# Minibinder design against Bacteroidota TsaE

The starting design is a helical minibinder of 93 residues, modelled against the tRNA threonylcarbamoyladenosine biosynthesis protein TsaE from Bacteroidota, possibly a single domain of it.

Target sequence: MKTFKQISLQEMPLVAKEILALFPTAKVFLLQGNLGAGKTTLTQNFCKLLNVIDTAASPTYSIVNEYKTAQGNSVFHLDLYRLKNVEEALNAGVEEVLFSGCYCFVEWFEIAEDLLPENCAIIEIEKAESDTRNIVVRSF

Starting binder sequence: MPRSREELRAVLPPEYRRALDEFVAIARGIREGTLKESTAAAIKRAAVAFYLILGHMKEQGLLEYALDFAILAQEYGFDASRQIRRLERKLAQ

The predicted pose of the binder on its target:
């Protein structure tokens, strides 16, 4: 478990880099936090670190978003907020993506908890003072 | 000793009892080669039933029943090993 206290927006890229280094074998990262806590911002920082070349200005219009890296690999962003149950996750292909071997950054993962592979990391983000964030990362 | 199918069925409301019966029927049909649908379609239907029942039991705070159900599912050939490990961790705190 690692805790980052009072992280500014300017510090987010370094925190994202450290999280990836702490979990070098994990591919699925679960983002937990209230609406507006910074989950999408942190995802954008991970995409930059992974050399994603087609980052859209609006990254989450669908449940499953696939991005390509400069190396030709895929990175997935899953936003499960609108799903009603696990059946909808299965029908959207969420399980196949989670087992793809590609990096997956998953918001609102709880509806699909039973579909998760082994060796996931969870990142808990909450607002703190003065536009900062407290971030806890651990094995899930 | 895990709870029997009858004991698990007894704590479920009627729609989930029907889902359990369907899960068992599909699993037997796969094993016996008696399915009227493709094996891939049958596996998907069984997975939906499994996850719906498991989710219901967890929502009701019935974690030990959920664990026993996942163990039962493995007896019918459904790989629930990940769900079992997660439930065991939750029960152990």
């Amino acid at each position: 478990m690692k805790t980052f206290k009072q992280i500014s927006l300017q510090e987010m890229p370094l925190v994202a880099k450290e999280i990836l280094a702490l979990f070098p074998t994990a591919k699925v990262f679960l983002l937990q936090g209230n609406l507006g806590a910074g989950k999408t911002t942190l995802t954008q920082n991970f995409c930059k670190l992974l050399n994603v070349i087609d980052t859209a200005a609006s990254p989450t219009y669908s449940i499953v978003n696939e991005y390509k890296t400069a190396q030709g690999n895929s990175v997935f962003h899953l936003d499960l907020y609108r799903l009603k149950n696990v059946e909808e996750a299965l029908n959207a292909g969420v399980e196949e993506v989670l087992f793809s071997g590609c990096y997956c950054f998953v918001e609102w993962f709880e509806i699909a908890e039973d579909l998760l592979p082994e060796n996931c990391a969870i990142i808990e983000i909450e607002k703190a003072e003065s536009d900062t964030r407290n971030i806890v990362v651990r094995s899930f | 000793m895990p709870r029997s199918r009858e004991e698990l069925r007894a704590v479920l409301p009627p729609e989930y009892r029907r889902a359990l019966d369907e899960f068992v029927a599909i699993a037997r049909g796969i094993r016996e080669g008696t399915l009227k649908e493709s094996t891939a379609a049958a596996i998907k239907r069984a997975a939906v039933a499994f996850y719906l029942i498991l989710g219901h039991m967890k929502e009701q705070g019935l974690l030990e029943y959920a664990l026993d159900f996942a163990i039962l599912a493995q007896e019918y050939g459904f790989d629930a090993s990940r769900q079992i490990r997660r439930l065991e961790r939750k029960l152990a705190q």

The binder sits on the target through helices 3 and 5. On helix 3, Val48, Tyr51 and Leu52 cover a patch formed by target Val86, Glu87, Leu90 and Leu115. Binder Lys44 hydrogen-bonds to target Asn91, while binder Leu54 and Lys58 meet target Asp114. On helix 5, Arg82, Arg85 and Lys90 form salt bridges with target Glu95, Glu118 and Glu113, respectively. Binder Arg82, Gln83 and Arg86 also hydrogen-bond to the target backbone between Asp114 and Pro117.

Every structure and effect described here is computed, and none has been confirmed by experiment. Each round makes replacements in the parent, the best binder so far, and is compared with it.

## Round 1: p.Val48Ile and p.Phe69Leu

Binder Val48, on helix 3, rests against target Glu87. Phe69, on helix 4, makes no consistent contact with the target.

The pair is predicted to strengthen binding and becomes the parent. Ile48 keeps Glu87 and also reaches target Leu90, while Leu69 stays off the interface. The extra methylene of isoleucine plausibly improves hydrophobic packing, although the two replacements are not tested separately.

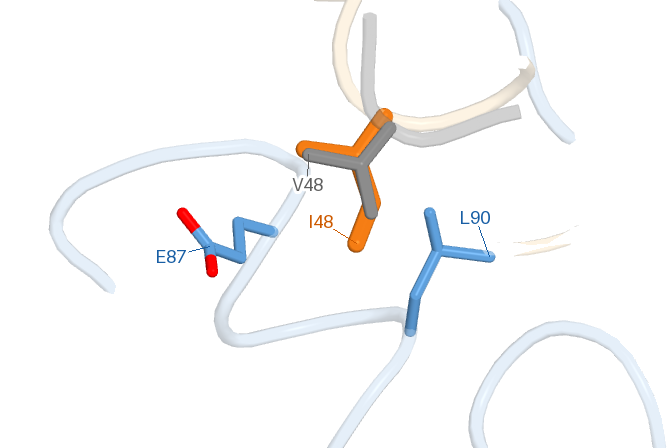
Binder p.Val48Ile beside target Glu87 and Leu90, with the old side chain in gray, the new one in orange and target residues in blue. These views use one predicted model apiece and draw its polar contacts as dashes; the discussion ignores those that don't recur across predictions.

## Round 2: p.Ala19Arg

Binder Ala19 lies on helix 2 and has no regular partner on the target. Arginine is much longer and positively charged.

This replacement is computed to be strongly unfavorable, and the parent stays. The complex cannot be placed with confidence, so the contacts offer no explanation.

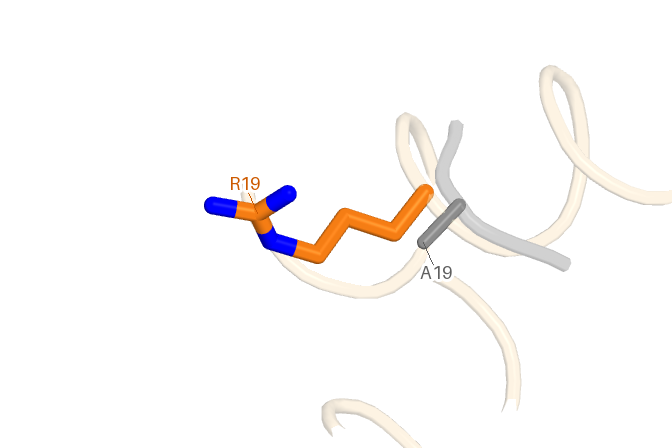
Binder p.Ala19Arg, with no target residue near enough to be drawn.

## Round 3: p.Leu52Arg and p.Arg82Lys

Binder Leu52 lies against target Asn85 and Val86. Binder Arg82 covers target Phe99, Pro117 and Glu118 and hydrogen-bonds to the backbone of Leu116.

Binding is predicted to weaken, so neither replacement is kept. Arg52 finds no lasting contact, Lys82 touches only Leu116, and binder Leu54 comes away from target Asp114. Lysine lacks the flat guanidinium group that lets arginine pack and donate hydrogen bonds together, which may account for part of the loss.

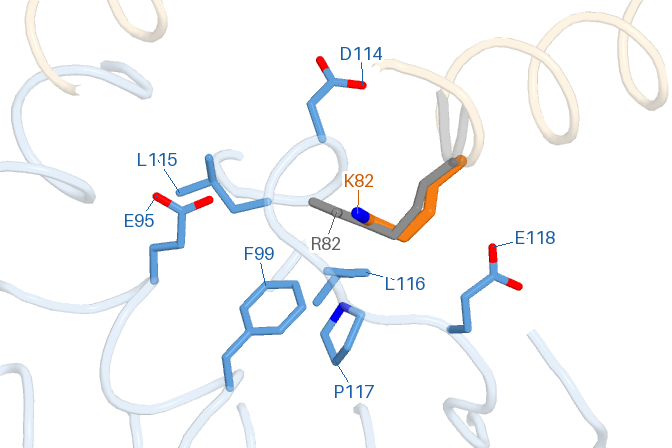
Binder p.Arg82Lys among target Glu95, Phe99 and the stretch from Asp114 to Glu118.

## Round 4: p.Gln83Val and p.Arg85Glu

On helix 5, Gln83 hydrogen-bonds to the backbone of target Asp114, and Arg85 pairs with target Glu118.

The combination is predicted to be damaging and is dropped. Val83, whose side chain cannot hydrogen-bond, only grazes Asp114. Glu85 puts a negative charge next to Glu118, probably turning attraction into repulsion. Either change could contribute.

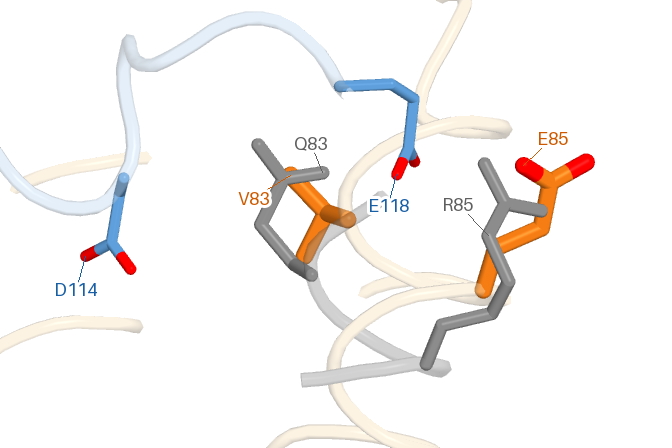
Binder p.Gln83Val and p.Arg85Glu with target Asp114 and Glu118.

## Round 5: p.Lys44Gln

In the parent, Lys44 on helix 3 only brushes target Leu90 and Asn91. Glutamine is also polar, but uncharged.

The replacement is predicted to weaken binding greatly and is discarded. No reliable pose emerges. Such light contacts do not explain so large an effect, though the lysine's charge may matter near this acidic surface.

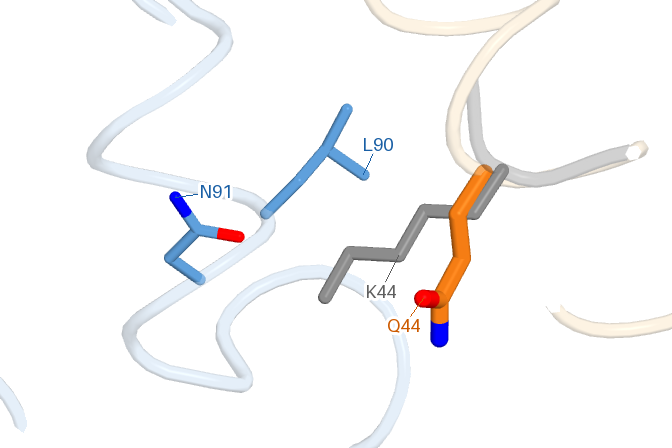
Binder p.Lys44Gln, laid onto the parent's pose, near target Leu90 and Asn91.

## Round 6: p.Arg85Leu and p.Lys90Phe

Binder Arg85 forms a salt bridge with target Glu118, and binder Lys90 is in marginal contact with target Glu113. Both become hydrophobic.

The result is computed to be highly unfavorable, leaving the parent in place. The binder's position becomes uncertain. A likely cause is that neither new side chain can complement the glutamate it would face.

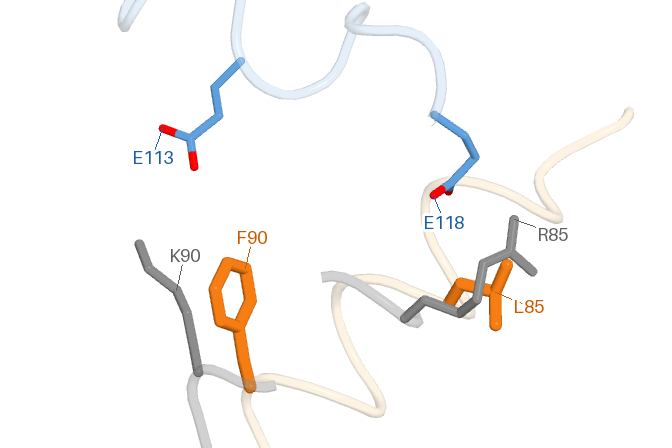
Binder p.Arg85Leu and p.Lys90Phe with target Glu113 and Glu118.

## Round 7: p.Ile48Asn and p.Arg85Met

Binder Ile48 packs against target Glu87 and Leu90, while Arg85 has its salt bridge to target Glu118.

These replacements are predicted to be severely damaging and are not retained. Again there is no dependable model of the complex. A polar amide probably suits Leu90 poorly, and methionine has no charge to offer Glu118, but their shares cannot be separated.

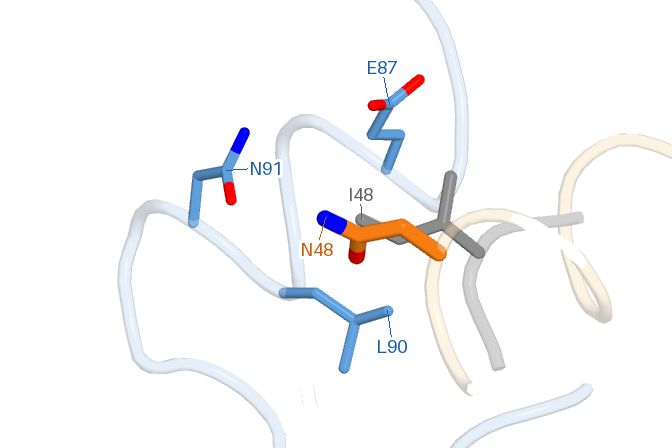
Binder p.Ile48Asn beside target Glu87, Leu90 and Asn91.

## Round 8: p.Ala19Arg and p.Leu52Ser

Binder Ala19 sits clear of the target, and binder Leu52 rests on target Asn85 and Val86.

Together the replacements are predicted to be advantageous, giving a new parent. Arg19 forms a salt bridge with target Glu87, and Ser52 just touches Val86. The serine is the only difference from round 2, so the effect of Arg19 depends on position 52. A smaller residue there may leave the arginine room to approach Glu87.

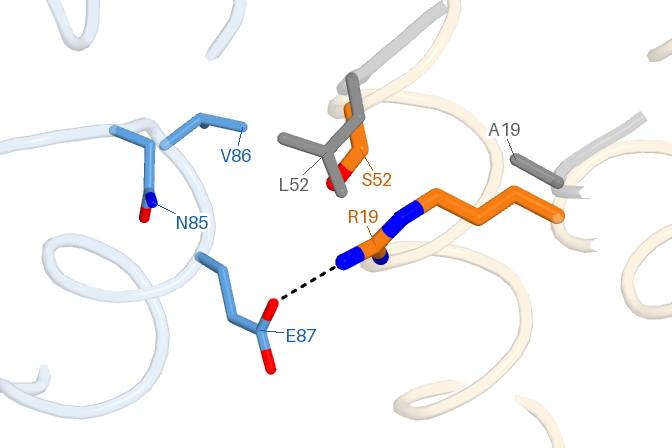
Binder p.Ala19Arg and p.Leu52Ser with target Asn85, Val86 and Glu87.

## Round 9: p.Arg85Asn and p.Lys90Met

In this parent, binder Arg85 and Lys90 form salt bridges with target Glu118 and Glu113, respectively.

Predicted binding weakens, and the parent is unchanged. Asn85 hardly reaches Glu118, and Met90 has no stable partner. Losing both charge pairs is the simplest explanation.

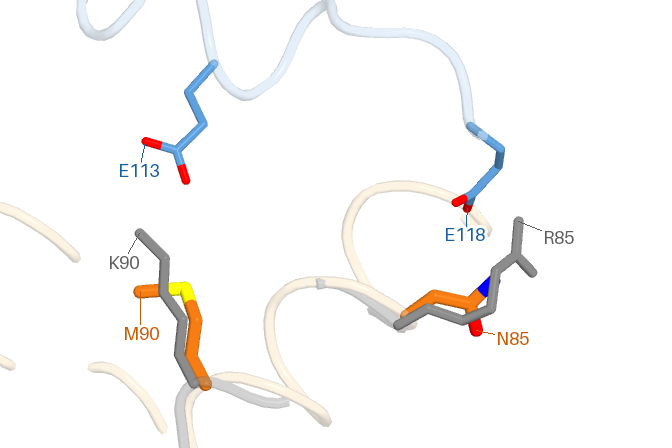
Binder p.Arg85Asn and p.Lys90Met with target Glu113 and Glu118.

## Round 10: p.Arg82Gln

Binder Arg82 lies across target Phe99, Pro117 and Glu118 and donates a hydrogen bond to the Leu116 backbone.

The change is computed to be unfavorable and is set aside. Gln82 preserves the packing, but its hydrogen bond moves to the Glu118 backbone. Binder Lys44 gains a hydrogen bond to the target Leu90 backbone and a salt bridge with target Glu96, without offsetting the loss. This suggests that arginine's charge, its reach to Leu116, or both matter beyond packing alone.

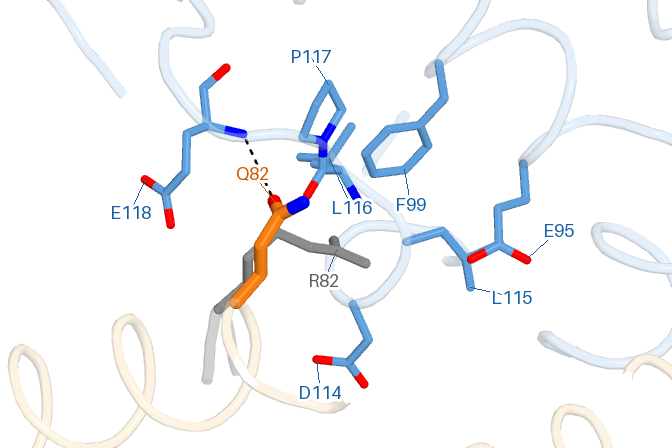
Binder p.Arg82Gln among target Glu95, Phe99 and the stretch from Asp114 to Glu118.

## Round 11: p.Arg89Tyr and p.Lys90Leu

Near the end of helix 5, Arg89 skims target Phe140 and Lys90 pairs with target Glu113.

The pair is predicted to weaken binding and is not carried forward. Neither new residue holds a target contact. Binder Arg86 also loses its packing against target Leu116 and its hydrogen bonds to the Leu116 and Pro117 backbone, although binder Lys44 gains one to the target Leu90 backbone. The replacements appear to loosen this end of the helix.

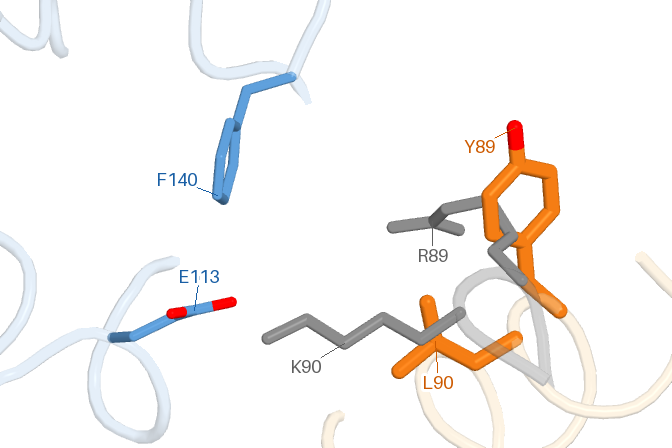
Binder p.Arg89Tyr and p.Lys90Leu with target Glu113 and Phe140.

## Round 12: p.Arg19Lys

Binder Arg19 forms a salt bridge with target Glu87. Lysine keeps the charge on a shorter side chain.

The replacement is predicted to be tolerated, with essentially no change, and the parent retains Arg19. Lys19 makes no persistent contact, which implies that the salt bridge itself adds little.

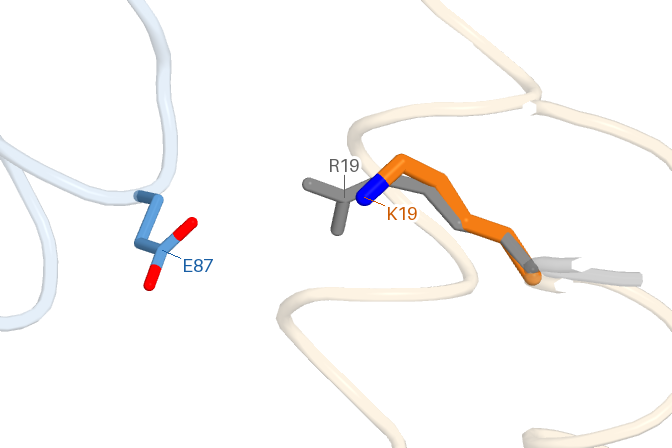
Binder p.Arg19Lys near target Glu87.

## Round 13: p.Lys44Gln and p.Arg82Lys

Binder Lys44 lightly touches target Leu90 and Asn91. Binder Arg82 packs against target Phe99, Pro117 and Glu118 and hydrogen-bonds to the Leu116 backbone.

A large weakening of binding is predicted, and both replacements are dropped. The pose is unresolved, as it is with p.Lys44Gln alone in round 5, so this round says little about Lys82.

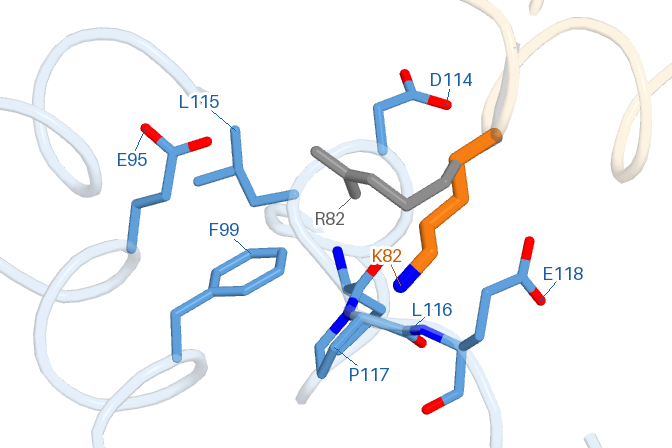
Binder p.Arg82Lys, laid onto the parent's pose, among target Glu95, Phe99 and Asp114 to Glu118.

## Round 14: p.Gly55Leu

Binder Gly55, on helix 3, has no side chain and only just meets target Asp114.

Leucine here is computed to be favorable, and the variant becomes the parent. Leu55 makes light contact with target Glu110, Ile111 and Asp114, and binder Gln83 now also packs against Asp114. Leucine may fill a little empty space, and its greater helix propensity may steady helix 3.

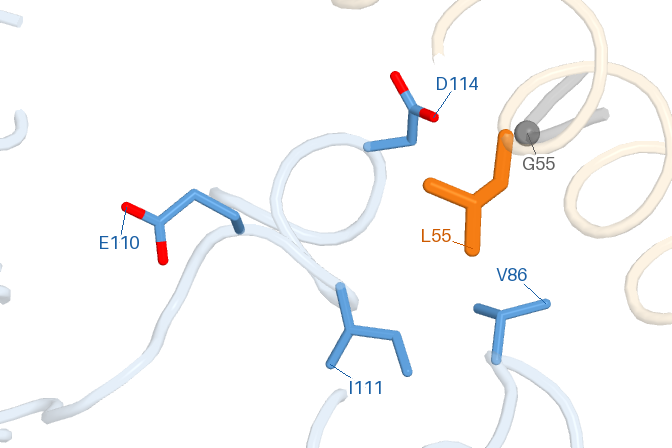
Binder p.Gly55Leu with target Val86, Glu110, Ile111 and Asp114.

## Round 15: p.Arg19Tyr and p.Gln83Asn

Binder Arg19 now only grazes target Glu87. Binder Gln83 packs against target Asp114 and hydrogen-bonds to its backbone.

The two replacements are predicted to strengthen binding, and both pass into the parent. Tyr19 likewise grazes Glu87. Asn83 keeps the hydrogen bond but not the packing, and binder Lys58 gains packing against Asp114. The shorter amide may allow a closer fit, though the gain cannot be assigned to either replacement.

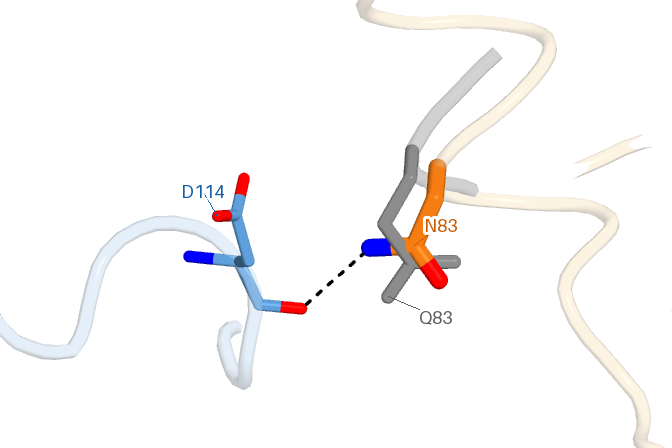
Binder p.Gln83Asn beside target Asp114.

## Round 16: p.Lys44Ser and p.Lys90His

Here binder Lys44 both packs against and hydrogen-bonds to target Asn91, and binder Lys90 pairs with target Glu113.

This variant is predicted to be damaging, so the parent stands. Ser44 and His90 both lose touch with the target. Packing also disappears between binder Lys58 and target Asp114, and between binder Arg86 and target Leu116. The new residues probably lack the reach and charge of lysine.

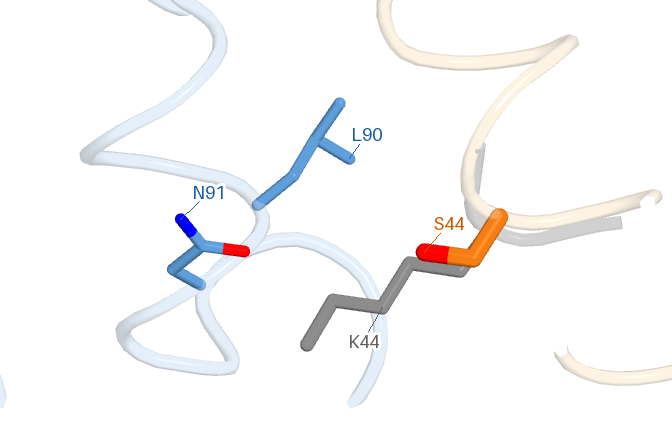
Binder p.Lys44Ser near target Leu90 and Asn91.

## Round 17: p.Leu54Ile and p.Arg85Gln

Leu54, on helix 3, rests against target Asp114, and Arg85 bridges to target Glu118.

The outcome is computed to be unfavorable, and neither replacement is adopted. Ile54 keeps its contact, whereas Gln85 scarcely touches Glu118. The lost salt bridge is the more visible cause, but a cost from placing branched isoleucine in the helix cannot be excluded.

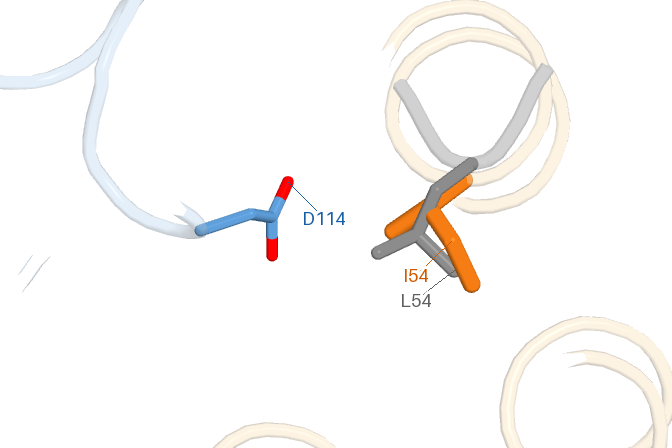
Binder p.Leu54Ile beside target Asp114.

## Round 18: p.Leu55Trp and p.Asn83Tyr

Binder Leu55 brushes target Ile111 and Asp114, and binder Asn83 hydrogen-bonds to the Asp114 backbone. Both become large aromatic residues.

The pair is predicted to be very damaging and is discarded. Trp55 only skims target Glu110 and Asp114, while Tyr83 retains the backbone hydrogen bond. Binder Tyr51 gains a hydrogen bond to target Glu95, but binder Arg86 loses its packing against target Leu116 and its bond to the Pro117 backbone. The added bulk may push helix 5 out of position.

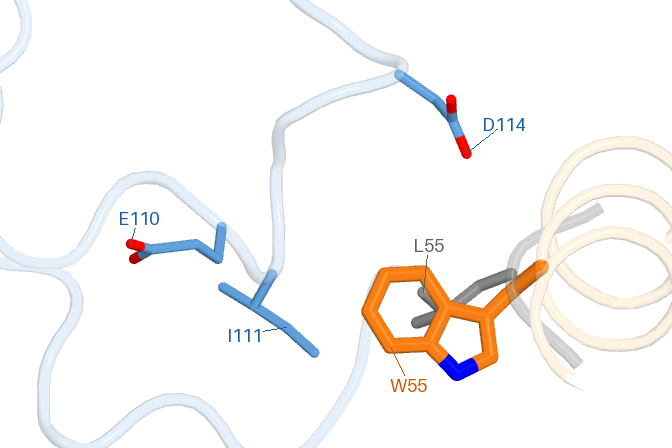
Binder p.Leu55Trp with target Glu110, Ile111 and Asp114.

## The final design

The best design is the one from round 15, carrying p.Ala19Tyr, p.Val48Ile, p.Leu52Ser, p.Gly55Leu, p.Phe69Leu and p.Gln83Asn. It is predicted to bind far more strongly than the starting design, and its interface is modelled with confidence.

Final binder sequence: MPRSREELRAVLPPEYRRYLDEFVAIARGIREGTLKESTAAAIKRAAIAFYSILLHMKEQGLLEYALDLAILAQEYGFDASRNIRRLERKLAQ

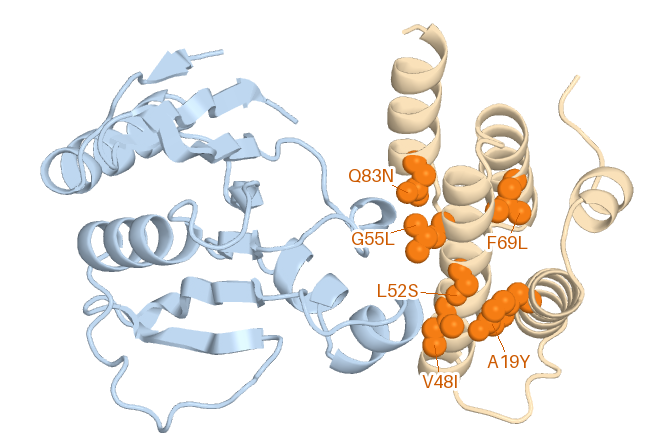
The whole final complex, with the target in pale blue, the binder in pale orange and side chains that differ from the start as orange spheres.

## What this target wants from a binder

On helix 3, the predictions favor hydrophobic cover for the target's Val86, Leu90 and Leu115, supplied by binder Ile48 and Tyr51. Binder Leu54 and Lys58 hold target Asp114, and leucine does better than glycine at nearby position 55. Position 44 favors lysine facing target Asn91. Serine at 52 helps alongside Arg19, but position 19 does not appear to need a charge.

On helix 5, the predictions favor long, positive side chains. Binder Arg82 combines packing against target Phe99 and Pro117, a backbone hydrogen bond to Leu116 and, in the final model, a salt bridge with Glu95. Binder Arg85 and Lys90 complement target Glu118 and Glu113. Binder Arg86, never itself replaced, grips the target backbone at Leu116 and Pro117, and an amide at 83 suits the Asp114 backbone.

Every variant that replaces binder Lys44, Arg82, Arg85 or Lys90 is predicted to bind more weakly, though the last two are only changed alongside other residues. The predictions therefore favor keeping these four and avoiding an acidic residue opposite target Glu118. On the evidence of paired replacements, they also argue against a polar residue at binder position 48 and against large aromatics at 55 and 83 together.